# Minibinder substitutions against a Rhodococcus integration host factor-like protein

The target was an integration host factor-like helix-two turn-helix domain-containing protein from Rhodococcus.

Target sequence: MPDLSAEQRADARRVALEARTVRARALTEISAGRWTVPRLLAAAQAERALARTKVEAVLRALPGVGPVGSRVLLARAGIAENRRVGALTERQRRSLTEITEYPIRWRSDRIG

Starting minibinder, 91 residues: MSAREEAERLYRELVPKQDKLYDFLDYYEAKAEEIGDPEAPEVQELKEALKARYEKLLPKFERLRELRRELGGPVNPTEGDIDIREFEEVL

Backbone model:
Amino acid sequence: MPDLSAEQRADARRVALEARTVRARALTEISAGRWTVPRLLAAAQAERALARTKVEAVLRALPGVGPVGSRVLLARAGIAENRRVGALTERQRRSLTEITEYPIRWRSDRIG
Amino acid sequence: MSAREEAERLYRELVPKQDKLYDFLDYYEAKAEEIGDPEAPEVQELKEALKARYEKLLPKFERLRELRRELGGPVNPTEGDIDIREFEEVL
Repeated sequence: MPDLSAEQRADARRVALEARTVRARALTEISAGRWTVPRLLAAAQAERALARTKVEAVLRALPGVGPVGSRVLLARAGIAENRRVGALTERQRRSLTEITEYPIRWRSDRIG
Repeated sequence: MSAREEAERLYRELVPKQDKLYDFLDYYEAKAEEIGDPEAPEVQELKEALKARYEKLLPKFERLRELRRELGGPVNPTEGDIDIREFEEVL
């Protein structure tokens, strides 16, 4: 495999940092309640960096959802732990939208 | 080593390698957009480098998929999976 030059490696790191910054901004909007999960899914159709966000990270950004809660929601939606937003099937997108549209259903401390 | 143990070991190995492949894919696509010509020599060199990295890992991705199928996982497993679809579309 051809090695990248030192300049190419630095450029690749810069691109990766820019992508992480885009994702972090979107996750902050989720945490603040300013964006819904469907809003992020729609934005990801036009923004490659968002399409590459792990679904688990999106769910963990929701208020009241921690690592355990995010895995429960993934299992309910039929989504693997390492799945990225852009790789979701239409069925998985609908399921994720439904689960997150009704916040009471994803709270880990709720019975029933 | 049991199938479950081998699958777990491969998963732990492959997650960070998959993350690096996505970082490389991001770089390749960013450079292609910047240059605006997918046939440009620099863009083609990056595509070949991405392809080589992907092909080197592909047998391990396939082995993990096989192990999970043997362990009774469905065709579309819901946990611990490695997502390679975007690479197949690019390459």

The site included the target's N-terminal stretch (Leu4, Asp11, Ala12, Val15) and a basic surface (Arg48, Arg52, Lys54, Arg84), both initially engaged by the binder's first helix. All structures and binding outcomes here were computed rather than measured. Each round modified the incumbent, the best binder up to that point.

## Round 1: p.Glu29Arg and p.Glu79Lys

The binder received p.Glu29Arg and p.Glu79Lys, and predicted binding improved. In the first helix, position 29 exchanged salt bridges with target Arg48 and Arg52 for like-charge proximity, while still resting against Arg48. Loop residue Lys79 only grazed target Glu81, albeit with complementary charge. These contacts did not explain the gain. Both substitutions were carried forward.

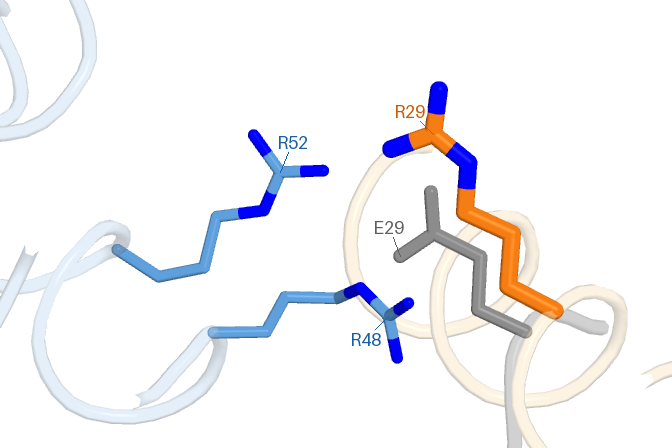
The p.Glu29Arg substitution beside target Arg48 and Arg52, with the old side chain gray, the new one orange and target residues blue. Dashes in these pictures mark polar contacts in a single prediction; the text counts only contacts that most of the models share.

## Round 2: p.Val15His and p.Tyr22Trp

The variant with p.Val15His and p.Tyr22Trp was predicted to perform worse than the incumbent and was dropped. His15 gained a hydrogen bond to target Asn82, and Trp22 kept tyrosine's packing against target Arg52 and Arg84. However, binder Asp19, between them on the first helix, lost its salt bridge to target Lys54, a possible source of the decline.

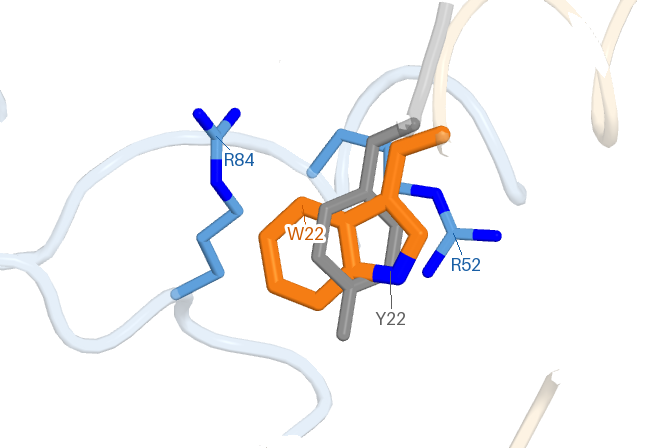
Binder p.Tyr22Trp with target Arg52 and Arg84.

## Round 3: p.Gln18Leu and p.Thr78Met

With p.Gln18Leu and p.Thr78Met in place, the incumbent was outperformed in predicted binding. Leu18 made no lasting target contact. In the loop, Thr78 had rested on target Ala75; the longer methionine also reached Leu74 and Ala80, and its backbone hydrogen-bonded to that of target Glu81. Better seating of the loop plausibly helped, though neither substitution was tested alone. Both were kept.

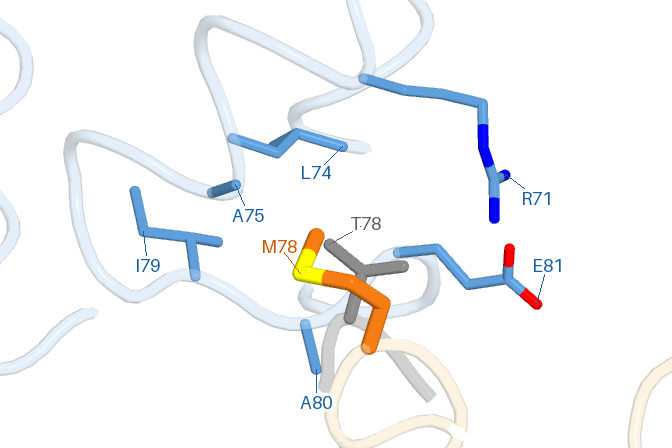
Binder p.Thr78Met with target Leu74, Ala75, Ala80 and Glu81.

## Round 4: p.Asp19Asn and p.Met78Gly

Following p.Asp19Asn and p.Met78Gly, the modelled interaction was undermined, and the incumbent stayed. Neutral Asn19 replaced salt bridges to target Lys54 and Arg84 with a hydrogen bond to Arg84. Gly78 gave up methionine's packing and backbone hydrogen bond. Either loss could have mattered.

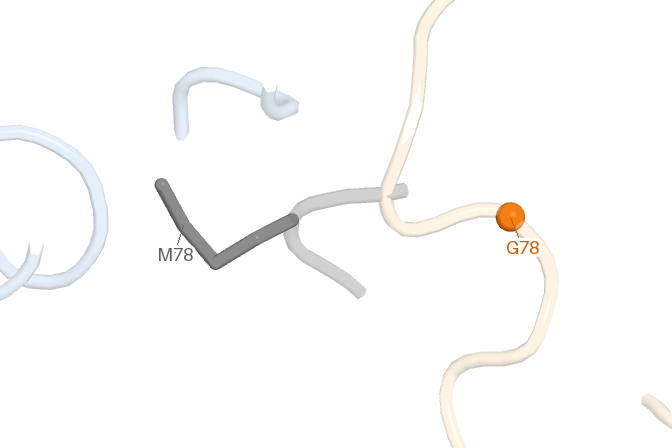
Binder p.Met78Gly, with the old binder superimposed on the new pose.

## Round 5: p.Val15His and p.Met78Asn

Once p.Val15His and p.Met78Asn were made, the binder was expected to grip about as tightly as the incumbent, which was retained. His15, like valine, only brushed target Asn82. Asn78 lost methionine's contacts, but binder Asp81 took over backbone bonding to target Glu81. Methionine therefore seemed replaceable in this combination.

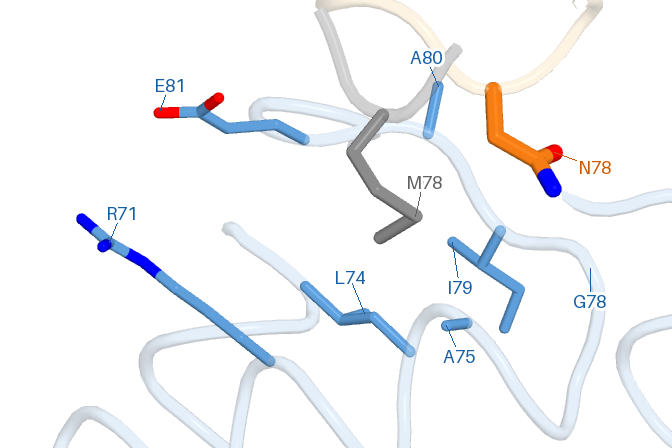
Binder p.Met78Asn with target Leu74, Ala75, Ala80 and Glu81.

## Round 6: p.Tyr11Val and p.Asp19Gln

The first helix was changed by p.Tyr11Val and p.Asp19Gln, and predicted binding was severely impaired. Tyr11 had hydrogen-bonded to target Glu81 and Asn82, while Asp19 had paired with target Lys54 and Arg84. Removing the hydroxyl and the charge may have unmoored this region, but the variant could not be placed reliably, leaving its contacts unknown. It was discarded.

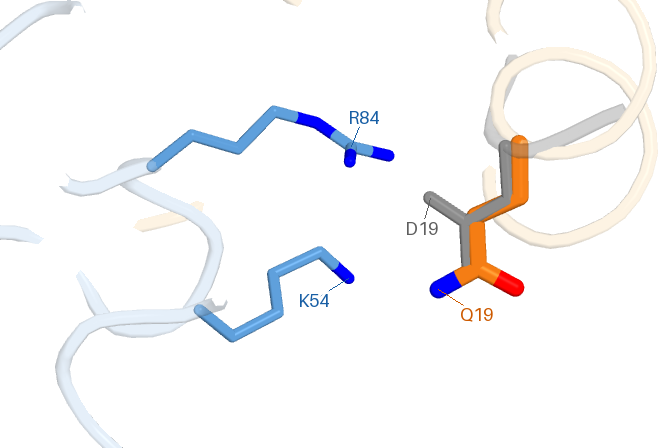
Binder p.Asp19Gln with target Lys54 and Arg84, the variant superimposed on the earlier design's pose.

## Round 7: p.Asp19Gln and p.Asp23Tyr

The variant with p.Asp19Gln and p.Asp23Tyr performed far worse than the incumbent in prediction and was rejected. It adopted a different pose: Gln19 lay against target Gly33 and Pro63, away from aspartate's basic partners. Position 23 moved from skimming target Ala16 to contacting Thr36, Pro38 and Glu101. These new contacts evidently did not compensate for the original interface.

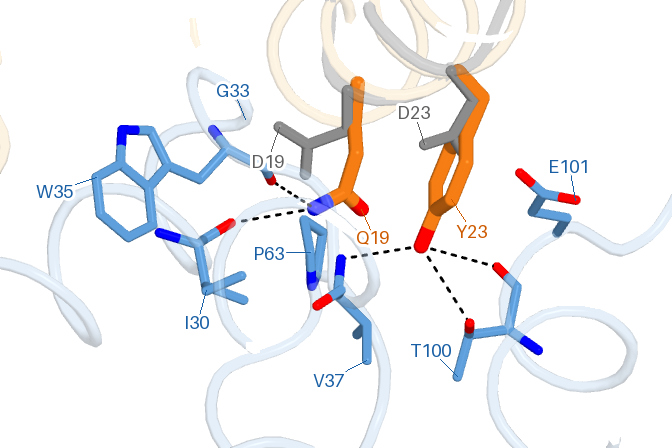
Binder p.Asp23Tyr and p.Asp19Gln with target Ile30, Trp35, Val37 and Thr100, the old binder superimposed on the new pose.

## Round 8: p.Asp23Asn and p.Glu86Ala

After p.Asp23Asn and p.Glu86Ala, the incumbent remained the better predicted binder. Position 23 lost only a marginal contact with target Ala16, whereas position 86, in the third helix, lost its salt bridge to target Arg52. Binder Asp19 also parted from target Lys54. Removing acids near a basic surface was probably unfavorable.

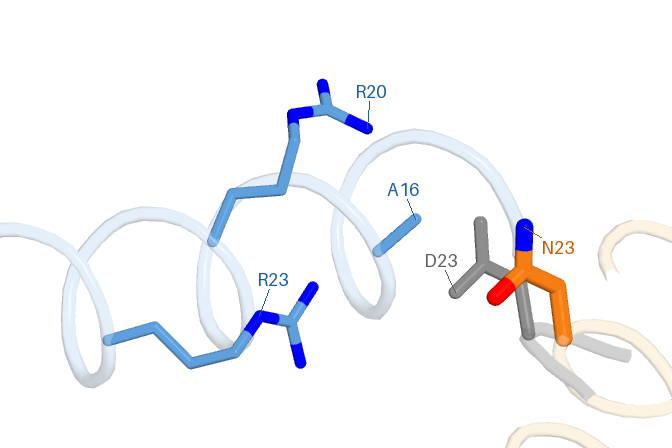
Binder p.Asp23Asn with target Ala16, Arg20 and Arg23.

## Round 9: p.Leu46Ile and p.Glu48Gln

Through p.Leu46Ile and p.Glu48Gln, both in the second helix, the computed interaction was reinforced. Leu46 had only skimmed target Leu4 and Gln8, whereas Ile46 settled against Leu4. Position 48 stayed in marginal contact with target Pro2. Isoleucine's branching may have improved the hydrophobic fit, though the charge change could also have contributed. Both were carried forward.

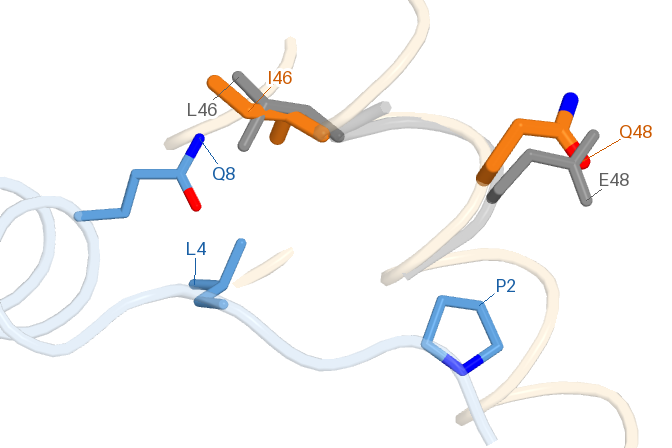
Binder p.Leu46Ile and p.Glu48Gln with target Pro2, Leu4 and Gln8.

## Round 10: p.Ala52Ile and p.Glu86Trp

The binder received p.Ala52Ile and p.Glu86Trp, and predicted binding fell sharply. In the second helix, Ile52 touched target Pro2 as alanine had. Trp86 lay against target Arg52 and Gly86 but could not keep the salt bridge, suggesting that bulk was a poor replacement for charge. Neither was kept.

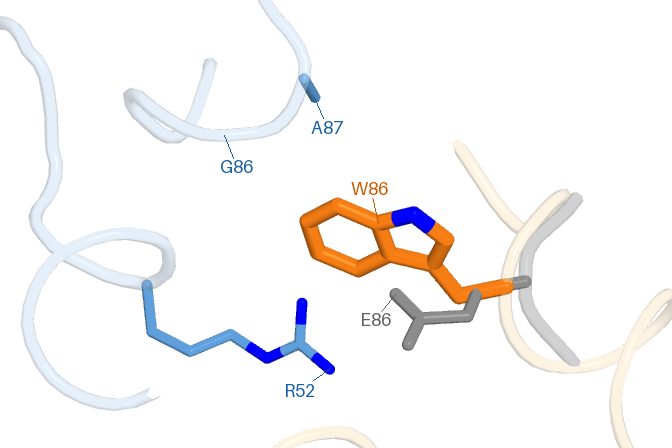
Binder p.Glu86Trp with target Arg52, Gly86 and Ala87.

## Round 11: p.Ala49Pro and p.Met78Leu

The variant with p.Ala49Pro and p.Met78Leu was predicted to perform on par with the incumbent, which stayed. Pro49 preserved alanine's contacts with target Asp3 and Leu4. Leu78 retained packing against target Leu74 and Ala75 and the backbone bond to Glu81, and also reached Arg71. The largely conserved contacts were consistent with the tie.

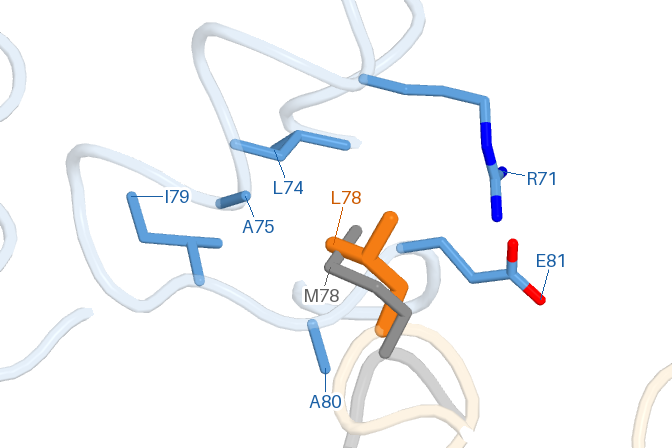
Binder p.Met78Leu with target Arg71, Leu74, Ala75 and Glu81.

## Round 12: p.Tyr27Leu and p.Glu86Asp

With p.Tyr27Leu and p.Glu86Asp introduced, the incumbent remained by far the better predicted binder. Leu27, in the first helix, still met the target's N-terminal stretch but lost tyrosine's hydrogen bond to Asp11 and contact with Val15 there. Asp86 kept the negative charge yet no longer paired with target Arg52, perhaps because it was too short.

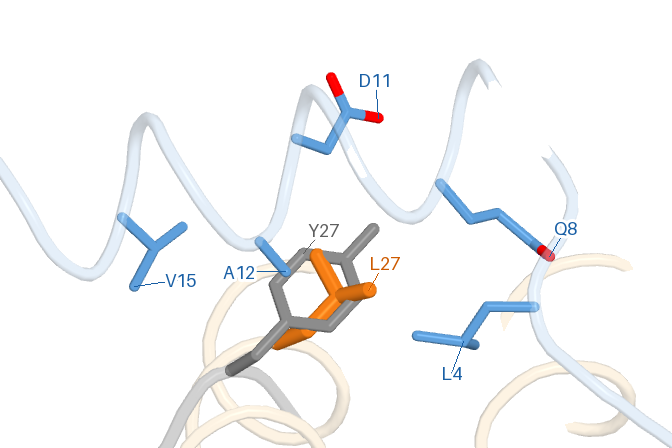
Binder p.Tyr27Leu with target Leu4, Gln8, Asp11, Ala12 and Val15.

## Round 13: p.Ala49Leu and p.Asp83Gly

Owing to p.Ala49Leu and p.Asp83Gly, the modelled interaction weakened, and the pair was dropped. Leu49 added target Pro2 to alanine's contacts, while loop position 83 lost only a glancing contact with target Ala87. The contacts offered no clear explanation, although glycine may have loosened the loop.

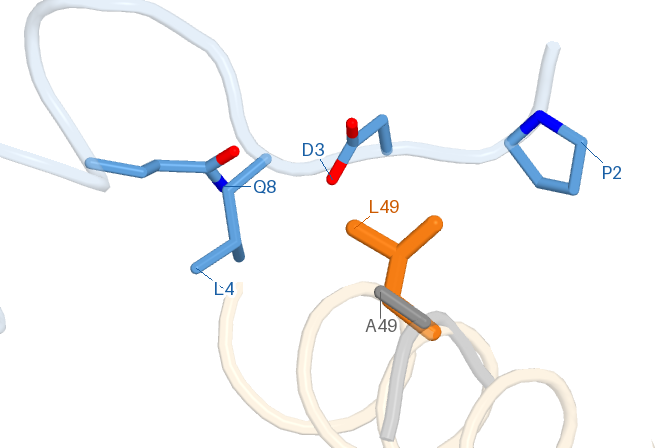
Binder p.Ala49Leu with target Pro2, Asp3, Leu4 and Gln8.

## Round 14: p.Val15Asp and p.Tyr27Leu

Once p.Val15Asp and p.Tyr27Leu were made, the binder was expected to grip far more loosely than the incumbent. Asp15 scarcely reached target Asn82, where valine had packed. Leu27 lost target Leu4, Val15 and the hydrogen bond to Asp11. Another steep decline with leucine suggested that tyrosine mattered, without isolating it. Neither substitution was kept.

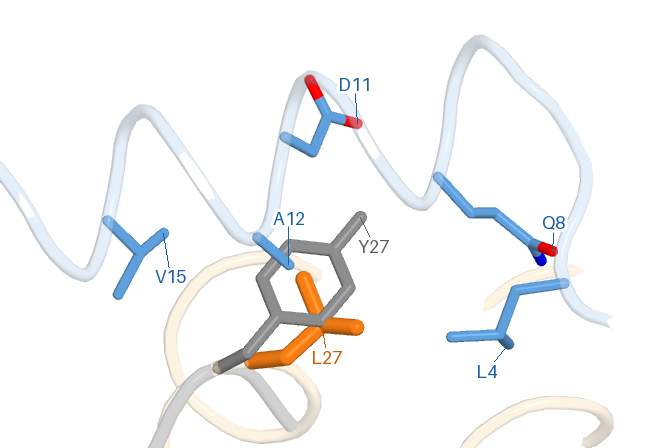
Binder p.Tyr27Leu beside target Leu4, Asp11, Ala12 and Val15.

## Round 15: p.Lys31Leu and p.Arg53Ile

The binder was changed by p.Lys31Leu and p.Arg53Ile, and predicted binding declined. Leu31 forfeited the first helix's salt bridge to target Asp11, and binder Lys79 lost one with target Glu81. In the second helix, Ile53 traded a faint contact with target Asp3 for packing against Pro2, apparently too little compensation. The incumbent stood.

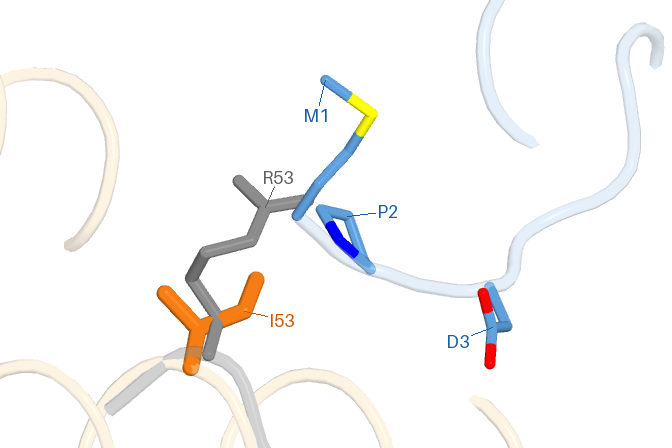
Binder p.Arg53Ile with target Met1, Pro2 and Asp3.

## Round 16: p.Leu25Tyr and p.Glu33Gln

The variant with p.Leu25Tyr and p.Glu33Gln was predicted to perform far worse than the incumbent and was discarded. Leu25 had grazed target Arg52; Tyr25 leaned on target Arg48, while neutral Gln33 lost the salt bridge to that arginine. Binder Asp19 and Tyr22 also lost target Lys54 and Arg84, respectively, suggesting a disturbance along the first helix.

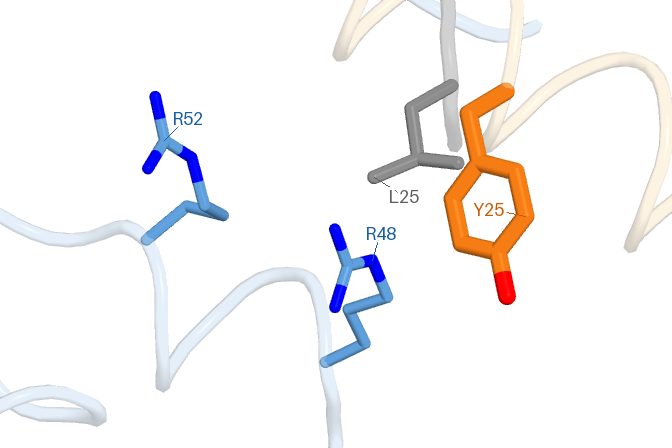
Binder p.Leu25Tyr with target Arg48 and Arg52.

## Round 17: p.Phe24His and p.Glu33Arg

After p.Phe24His and p.Glu33Arg, the incumbent was still the better predicted binder. His24 kept phenylalanine's contact with target Leu4, though with a more polar ring. Arg33 could not pair with target Arg48, which bridged to binder Asp26 instead. Binder Asp19 and Tyr22 lost the same contacts as in round 16, hinting that Glu33 helped position the helix.

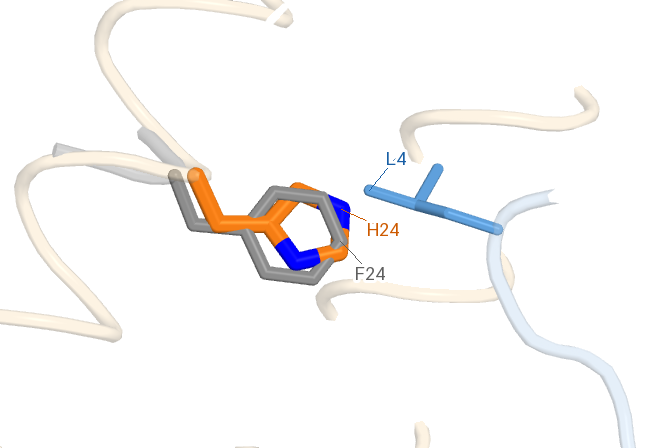
Binder p.Phe24His with target Leu4.

## The resulting design

The best design came from round 9 and carried p.Gln18Leu, p.Glu29Arg, p.Leu46Ile, p.Glu48Gln, p.Thr78Met and p.Glu79Lys. It was predicted to bind far better than the starting design.

Final sequence: MSAREEAERLYRELVPKLDKLYDFLDYYRAKAEEIGDPEAPEVQEIKQALKARYEKLLPKFERLRELRRELGGPVNPMKGDIDIREFEEVL

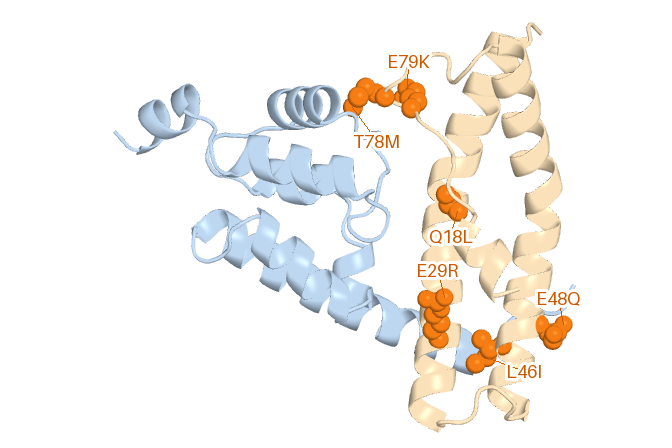
The final complex, with the target pale blue, the binder pale orange and side chains differing from the start as orange spheres.

## What the predictions favored

The predictions favored binder acids facing the target's basic surface: Asp19 for target Lys54 and Arg84, Glu33 for target Arg48, and Glu86 for target Arg52, alongside the never-varied binder Asp26 and Tyr22. Binder Arg29 was an unexplained exception.

Along the target's N-terminal stretch, they favored binder Tyr27 for packing and hydrogen bonding, Lys31 for its positive charge, and hydrophobic Phe24 and Ile46 against target Leu4. Binder Tyr11 supplied hydrogen bonds to target Glu81 and Asn82. Binder Met78 covered target Leu74 and Ala75, although variants with leucine or asparagine there kept pace.

They disfavored variants that removed the charge at binder positions 19, 31, 33 or 86, shortened Glu86, or replaced Tyr27 with leucine, even when new packing appeared. Because substitutions always came in pairs, these single-position preferences remained inferences.